Target, a RING-type domain-containing protein from Rotaria (the sequence may be one domain of it): MDLSNPTVRSYYIEFLRCAACSQNFEYENPLYHPITLPKCGHTMCKQCINIMGGQKECPQDQVSFENTPIDQLPTNYPLLMMIYRSSEVNI
Starting nanobody, numbered sequentially along the chain as shown: QVQLVESGGGLVQPGGSLRLSCAASRSVDDSTAMGWYRQAPGKERESVASHFRGDITAYADSVKGRFTISRDNAKNTVYLQMNSLKPEDTAVYYCTTTDFKRKETSWGQGTQVTVSS

Predicted complex (target, then binder):
């Protein structure tokens, strides 16, 4: 991945942000942990998941995840650990 | 401190329509999600509709196709158009805001909606 390319850097930066509210994911604040919607693959922060409540569609693209309870949506632990490791290296 | 004032509730017959409004005391922008929750007697509060930013919205399955959320940032106001109302929609409806920059959530006092013949 060539981060000197502005287009590549823009894609990388967007991966680090919630698809609904555009806030950066955070390791230390559980409300901003990345949650992956299973069918469309968009990643949302826990705060926006809480705002969705019992709603069963991605708010960005309307793709349904009706067979996955909202309280069982998976945390993106690889991304969360990447965010954690990036903060540790950047001393 | 953000104050939220709901209006537009009332009594309506099944199949009827209502439009709820909620004005915020502070300017809102794309860093502010606005939405509606409802609570019927003896039940937990549930999310009804949310407007995140731009045209990003979410609806509870029970209201999808009947309710439409919209907002006017110039008036600091969010709306809920409720069509084809059913007795099951009877509840106190609460306006909410979540300010992602300030990390604050605010709630209105609620407005009663009653759907009954």
């Amino acid at each position: 991945m060539d981060l000197s390319n502005p287009t590549v850097r823009s894609y990388y930066i967007e991966f680090l942000r919630c698809a609904a509210c555009s806030q950066n994911f955070e390791y230390e604040n559980p409300l901003y942990h990345p949650i992956t919607l299973p069918k469309c693959g968009h990643t949302m922060c826990k705060q926006c998941i809480n705002i969705m409540g019992g709603q069963k569609e991605c708010p960005q693209d309307q793709v349904s995840f009706e067979n996955t309870p909202i309280d069982q949506l998976p945390t993106n632990y690889p991304l969360l650990m990447m965010i954690y490791r990036s903060s540790e290296v950047n001393i | 401190q953000v104050q939220l004032v709901e209006s537009g509730g009332g009594l309506v017959q099944p199949g009827g329509s209502l439009r709820l409004s909620c004005a915020a005391s502070r300017s809102v922008d794309d860093s502010t999600a606005m939405g509606w929750y409802r609570q019927a007697p003896g039940k937990e509060r549930e999310s009804v509709a949310s407007h995140f930013r731009g045209d990003i919205t979410a609806y509870a399955d029970s209201v999808k196709g009947r309710f439409t959320i919209s907002r006017d940032n110039a008036k600091n106001t969010v709306y809920l158009q409720m069509n084809s109302l059913k007795p099951e929609d009877t509840a106190v409806y609460y306006c909410t805001t979540t300010d992602f920059k300030r990390k604050e959530t605010s709630w209105g006092q609620g407005t009663q909606v009653t759907v009954s013949s």
Every structure described here, and every gain, loss or tie in the ranking, is a computational estimate and not a measurement.

The first mutant is I56V/F100E. Ile56 sits in CDR2 and packs against the target's Pro59. Phe100, in CDR3, is buried among the target's Cys21, Gln23, Tyr32, Gln47, Cys48 and Ile51. The mutant scores far below the parent sequence, which stays as it was. The model no longer places the complex with any confidence, so there are no new contacts to read. A likely reason is that Glu100 puts a negative charge where an aromatic ring had largely nonpolar company, though I56V is not tested separately.

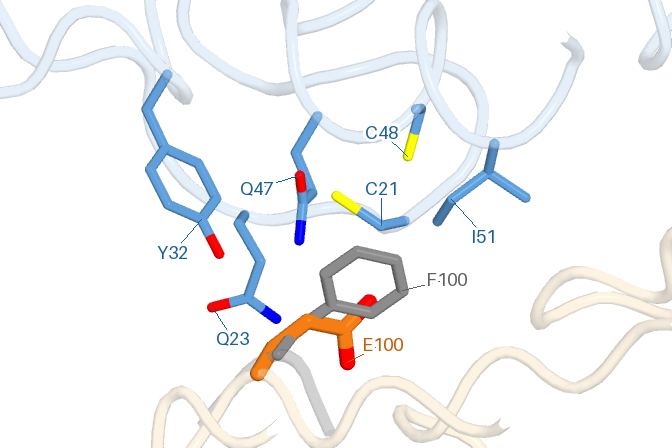
F100E, with the old side chain in gray, the new one in orange and the target's Cys21, Gln23, Tyr32, Gln47, Cys48 and Ile51 in blue, laid onto the parent pose. These views use one predicted model apiece and draw its polar contacts as dashes; the description keeps to bonds found in a majority of the models.

Next comes F52L/T98S. In the parent sequence, Phe52 of CDR2 packs on the target's Ala20, Cys48, Ile51 and Pro59, while Thr98 of CDR3 packs on Gln47 and Ile51. Predicted affinity is lower, and the parent is kept. Leu52 holds on to only Ala20 and Cys48, and Ser98 only to Ile51. The binder's Ala33 picks up a contact with Ile51, but Ser47 loses its hydrogen bond to the backbone of that residue. Both new side chains are smaller than the old ones, which probably explains the thinner packing; the two effects cannot be separated.

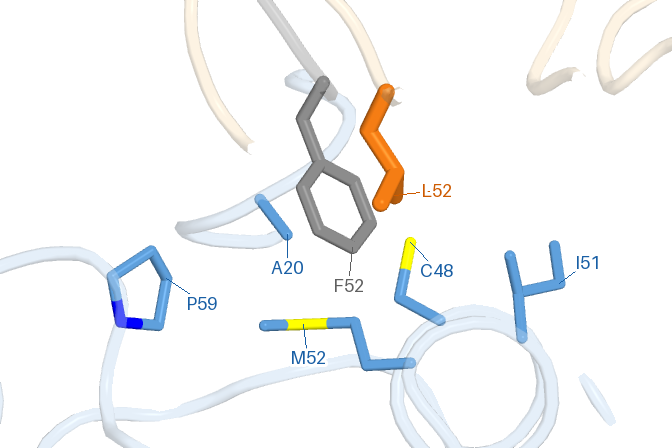
F52L beside the target's Ala20, Cys48, Ile51, Met52 and Pro59.

T98N/T105K changes two CDR3 residues. Thr98 makes the contacts with Gln47 and Ile51 already described, and Thr105 only grazes Gln47. This mutant ranks far worse than the parent sequence, which carries on unchanged. No trustworthy arrangement of the complex emerges. Asn98 is more polar than threonine and so perhaps a poorer neighbor for Ile51, but Lys105 also adds a charge, and either could be responsible.

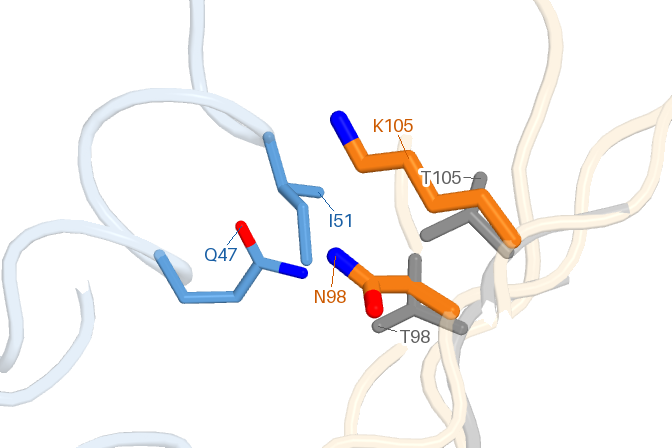
T98N and T105K with the target's Gln47 and Ile51, laid onto the parent pose.

I56P/T57I alters neighbors in CDR2: Ile56, which rests on the target's Pro59, and Thr57, which has only marginal contact with Pro59 and Gln62. The mutant scores far below the parent, so neither mutation is carried forward. The model gives no dependable binding mode. Proline restricts the backbone, which may disturb the loop, although T57I comes with it and cannot be excluded as the cause.

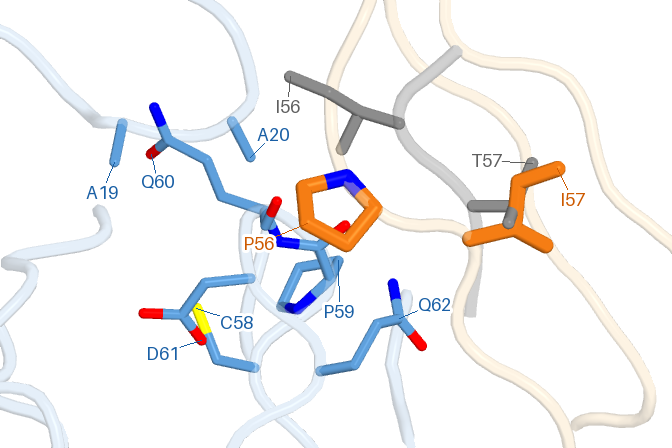
I56P and T57I near the target's Ala19, Ala20, Cys58, Pro59, Gln60, Asp61 and Gln62, laid onto the parent pose.

In S50D/Y59W, both positions again belong to CDR2. The Ser50 side chain hydrogen-bonds to the backbone of the target's Ile51, and Tyr59 uses its own backbone to hydrogen-bond with Gln55. Predicted affinity is much lower, and the parent sequence remains. The placement of the binder becomes unreliable. Asp50 introduces a negative charge and Trp59 adds bulk; one or both may be poorly accommodated, but the pair does not show which.

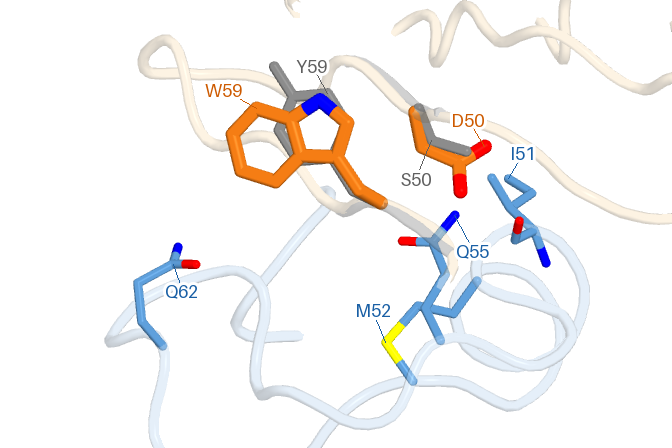
S50D and Y59W with the target's Ile51, Met52, Gln55 and Gln62, laid onto the parent pose.

I56S/T57L returns to the pair at 56 and 57, where Ile56 supplies the packing on Pro59 and Thr57 contributes little. The result is a mutant that ranks far worse, and the parent is retained. Once more the predicted complex is too uncertain for its contacts to be described. Ser56 is small and polar, so it probably offers Pro59 less nonpolar surface than isoleucine, with the contribution of Leu57 unknown.

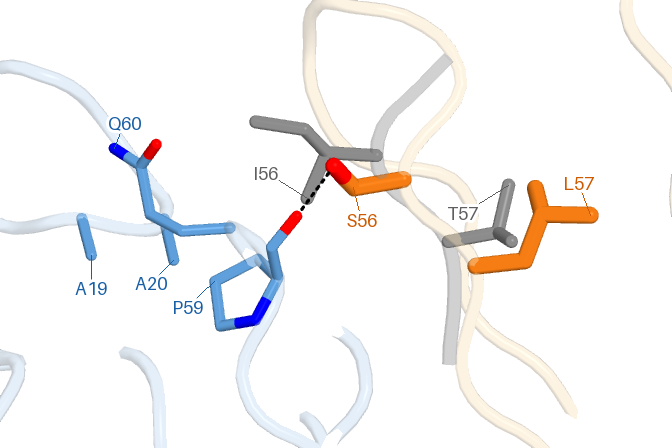
I56S and T57L near the target's Ala19, Ala20, Pro59 and Gln60.

F52Y/K103N pairs a CDR2 mutation with one in CDR3. Phe52 has its contacts with Ala20, Cys48, Ile51 and Pro59; Lys103 forms a salt bridge with the target's Glu26 and packs on Tyr32. The mutant falls far below the parent sequence in score and is not adopted. Its pose cannot be trusted. Asn103 has no positive charge to pair with Glu26, a plausible cost, while Tyr52 adds a polar hydroxyl to a mostly nonpolar site. The trial does not divide the blame.

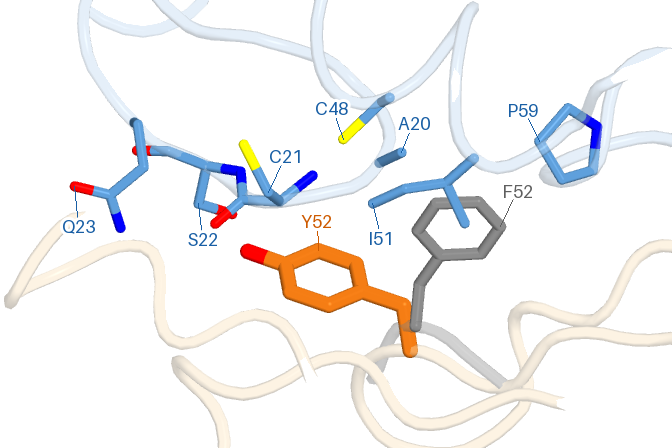
F52Y with the target's Ala20, Cys21, Ser22, Gln23, Cys48, Ile51 and Pro59, laid onto the parent pose.

I56Y/Y59F enlarges one CDR2 side chain and removes a hydroxyl from another. Ile56 packs on Pro59, and Tyr59 makes its backbone hydrogen bond to Gln55. The mutant ranks worse than the parent, which is kept. Here the complex can be read: Tyr56 reaches both Met52 and Pro59, yet Phe59 loses the hydrogen bond and only skims Met52, Gly54 and Gln55. The binder's Lys64 also loses its salt bridge with Glu57, while Thr105 gains a hydrogen bond to Gln47. The extra packing at 56 seems not to repay the polar contacts lost nearby.

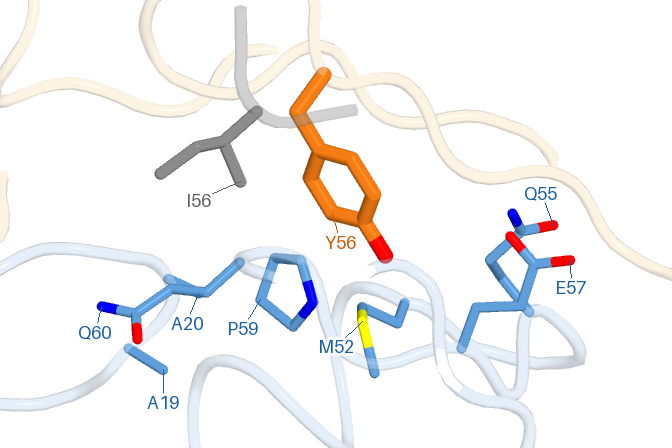
I56Y with the target's Ala19, Ala20, Met52, Gln55, Glu57, Pro59 and Gln60.

F52V/F100L replaces two aromatic residues, Phe52 in CDR2 and Phe100 in CDR3, which between them cover Ala20, Cys21, Gln23, Tyr32, Gln47, Cys48, Ile51 and Pro59. Predicted affinity is far lower, leaving the parent sequence in place. No binding arrangement is predicted with confidence. Valine and leucine are still hydrophobic, so the likelier problem is the loss of size and aromatic surface, at one position or both.

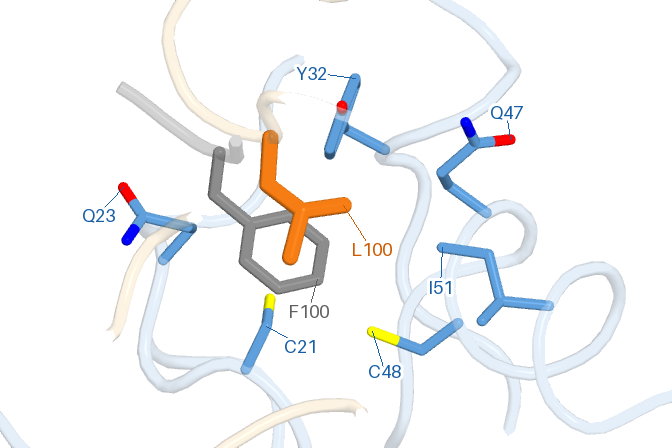
F100L with the target's Cys21, Gln23, Tyr32, Gln47, Cys48 and Ile51.

F52W/Y59F also works within CDR2, at Phe52 with its four packing partners and at Tyr59 with its backbone hydrogen bond to Gln55. This mutant scores above the parent sequence and replaces it, so both mutations are carried forward. Trp52 keeps all four earlier contacts and adds Cys21 and Met52. Phe59 retains the hydrogen bond to Gln55, as expected of a bond that does not use the side chain. Arg53 gives up its packing on Cys21. The larger aromatic surface of tryptophan is the probable source of the gain, though Y59F is not isolated.

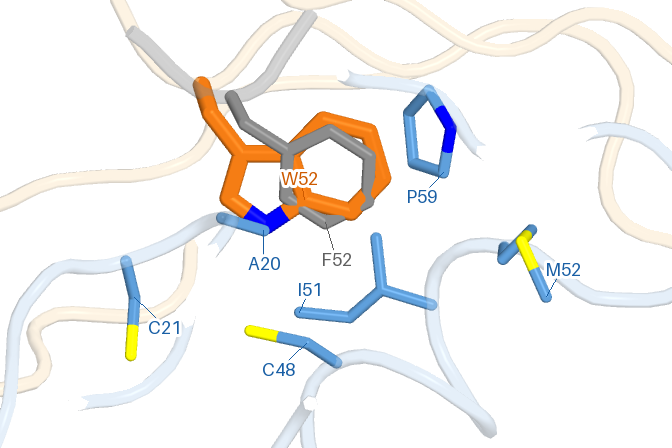
F52W with the target's Ala20, Cys21, Cys48, Ile51, Met52 and Pro59.

A58L/F100Y is built on the new parent. Ala58, in CDR2, packs on the target's Met52 and Gln55, and Phe100 occupies its CDR3 site among Cys21, Gln23, Tyr32, Gln47, Cys48 and Ile51. The mutant ranks far worse, and the parent is unchanged. The model does not settle on a credible pose. Leu58 is larger than alanine and Tyr100 brings a hydroxyl into a mainly nonpolar site; either may fit badly.

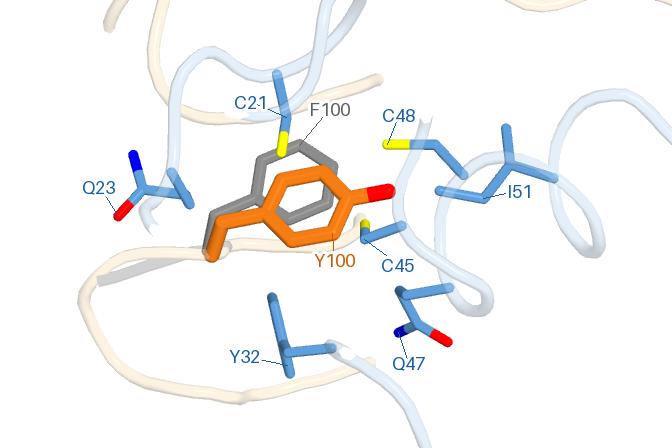
F100Y with the target's Cys21, Gln23, Tyr32, Cys45, Gln47, Cys48 and Ile51, laid onto the parent pose.

F59H/K101S concerns Phe59, with its backbone hydrogen bond to Gln55, and Lys101 of CDR3, which has slight contact with Gln23. Predicted affinity is essentially level with that of the parent sequence, and the mutations are not adopted. His59 now makes its backbone hydrogen bond to Glu57, and Ser101 has no lasting contact. Ser47 exchanges its bond to the Ile51 backbone for bonds to the backbones of Met52 and Gly54, Ser50 bonds to Gln55, and Phe100 loses Tyr32. These gains and losses may roughly cancel.

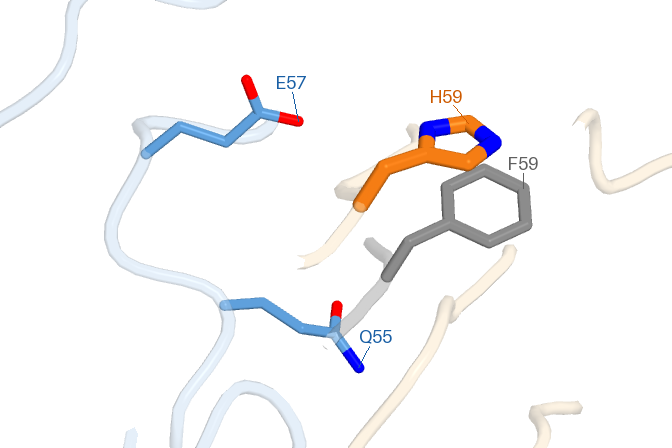
F59H with the target's Gln55 and Glu57.

A58Y/F59Y changes two adjacent CDR2 residues: Ala58, packed on Met52 and Gln55, and Phe59, bonded through its backbone to Gln55. The mutant scores far below the parent, which stands. Its contacts cannot be assigned. Tyr59 is the residue the starting nanobody had, so the much bulkier Tyr58 is the stronger suspect, but Tyr59 has not been tried alone beside Trp52.

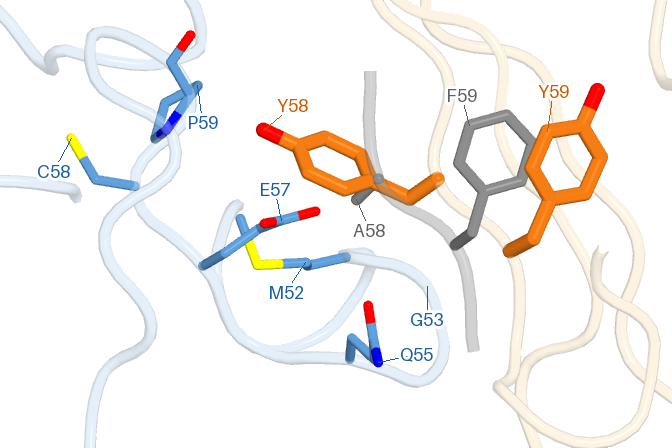
A58Y and F59Y with the target's Met52, Gly53, Gln55, Glu57, Cys58 and Pro59.

S31D/T98L joins a CDR1 mutation to one in CDR3. Ser31 lies at the edge, lightly touching Gln23, and Thr98 packs on Gln47 and Ile51. The mutant ranks much worse than the parent sequence, so nothing changes. The predicted pose is again unreliable. Leu98 is bulkier than threonine and cannot hydrogen-bond through its side chain, while Asp31 adds a negative charge; the contacts do not reveal which matters.

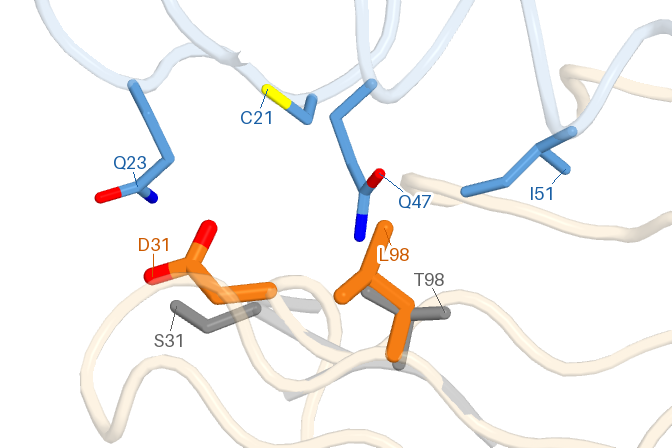
S31D and T98L with the target's Cys21, Gln23, Gln47 and Ile51, laid onto the parent pose.

W52K/I56H replaces Trp52, which packs on Ala20, Cys21, Cys48, Ile51, Met52 and Pro59, and Ile56, which packs on Pro59. Predicted affinity drops far below the parent's, and both original residues stay. The model offers no confident complex. Lys52 exchanges a broad aromatic surface for a charged chain at a largely nonpolar site, a likely cause, though His56 may add to the loss.

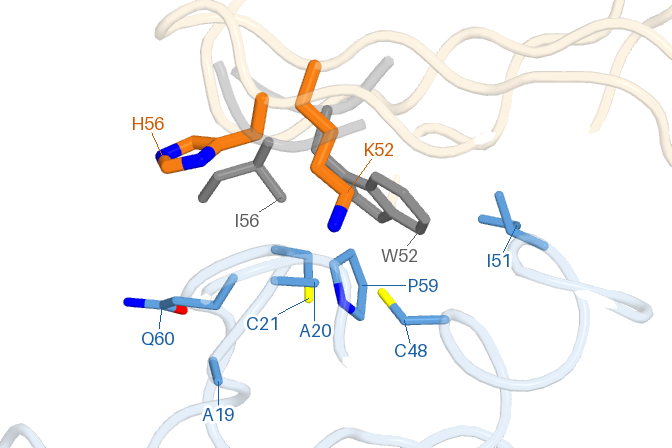
W52K and I56H with the target's Ala19, Ala20, Cys21, Cys48, Ile51, Pro59 and Gln60, laid onto the parent pose.

S50Q/I56M lengthens two CDR2 side chains. Ser50 hydrogen-bonds to the Ile51 backbone, and Ile56 packs on Pro59. The mutant ranks better than the parent sequence and takes its place, with both mutations kept. Gln50 now packs on Ile51 instead of bonding to its backbone, and Met56 touches Ala20 and Gln60 as well as Pro59. Phe100 gains a backbone hydrogen bond to Tyr32, although Thr98 and Phe100 both lose their packing on Ile51. The longer side chains probably reach more of the target, but their shares of the gain are unknown.

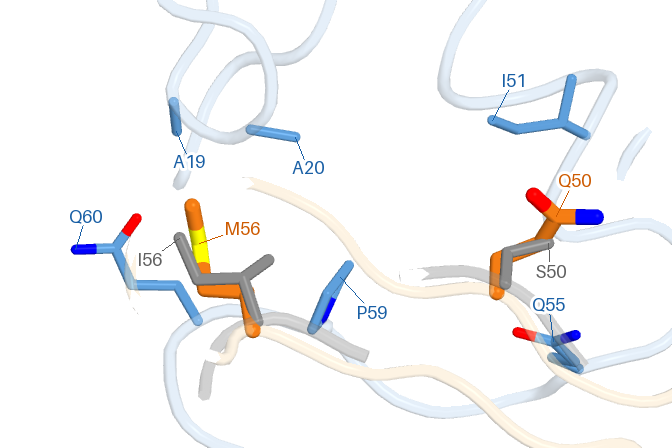
S50Q and I56M with the target's Ala19, Ala20, Ile51, Gln55, Pro59 and Gln60.

This last mutant is the best design overall. It differs from the starting nanobody by S50Q/F52W/I56M/Y59F and ranks far better, with moderate confidence in its predicted interface.
Best design: QVQLVESGGGLVQPGGSLRLSCAASRSVDDSTAMGWYRQAPGKERESVAQHWRGDMTAFADSVKGRFTISRDNAKNTVYLQMNSLKPEDTAVYYCTTTDFKRKETSWGQGTQVTVSS

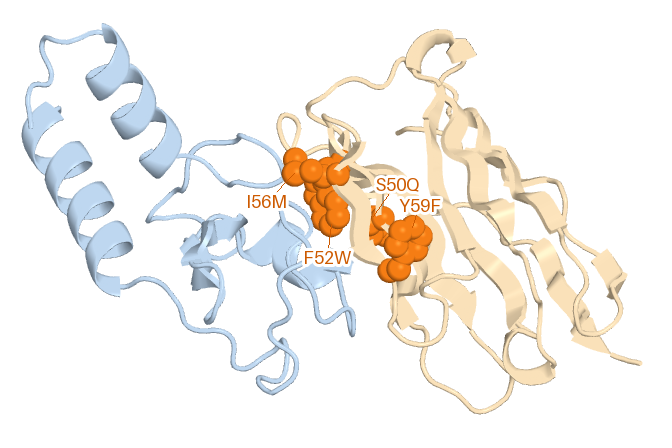
The whole complex, with the target in pale blue, the nanobody in pale orange and the side chains that differ from the start as orange spheres.

The predictions favor a binder that sets two large aromatic residues against this target. Position 52 is best served by tryptophan, which covers Ala20, Cys21, Cys48, Ile51, Met52 and Pro59; leucine, valine, tyrosine and lysine all appear in mutants that rank worse. Position 100 favors phenylalanine, since glutamate, leucine and tyrosine each accompany a large loss. Every one of those mutants carries a second mutation, so the pattern is suggestive, not proven.

Around these anchors, position 56 seems to want a long, flexible, nonpolar side chain such as methionine, and position 50 accepts glutamine, while aspartate there appears in a much weaker mutant. Alanine at 58 looks worth keeping small, and threonine at 98 worth leaving alone, as no replacement of either has helped. Position 59 is more tolerant: phenylalanine sits in the best design and histidine in a neutral mutant, with the contact made through the backbone.

The polar rim matters too. Lys103 faces Glu26, Lys64 faces Glu57, and Arg53 hydrogen-bonds to Ala19, Ala20 and Ser22, as Ser47 does to Ile51. Of these four, only Lys103 has been mutated, alongside F52Y and with a large loss; the others are best kept on the strength of their contacts. What to avoid, on present evidence, is charge or lost aromatic surface at 52 and 100, and added bulk at 58.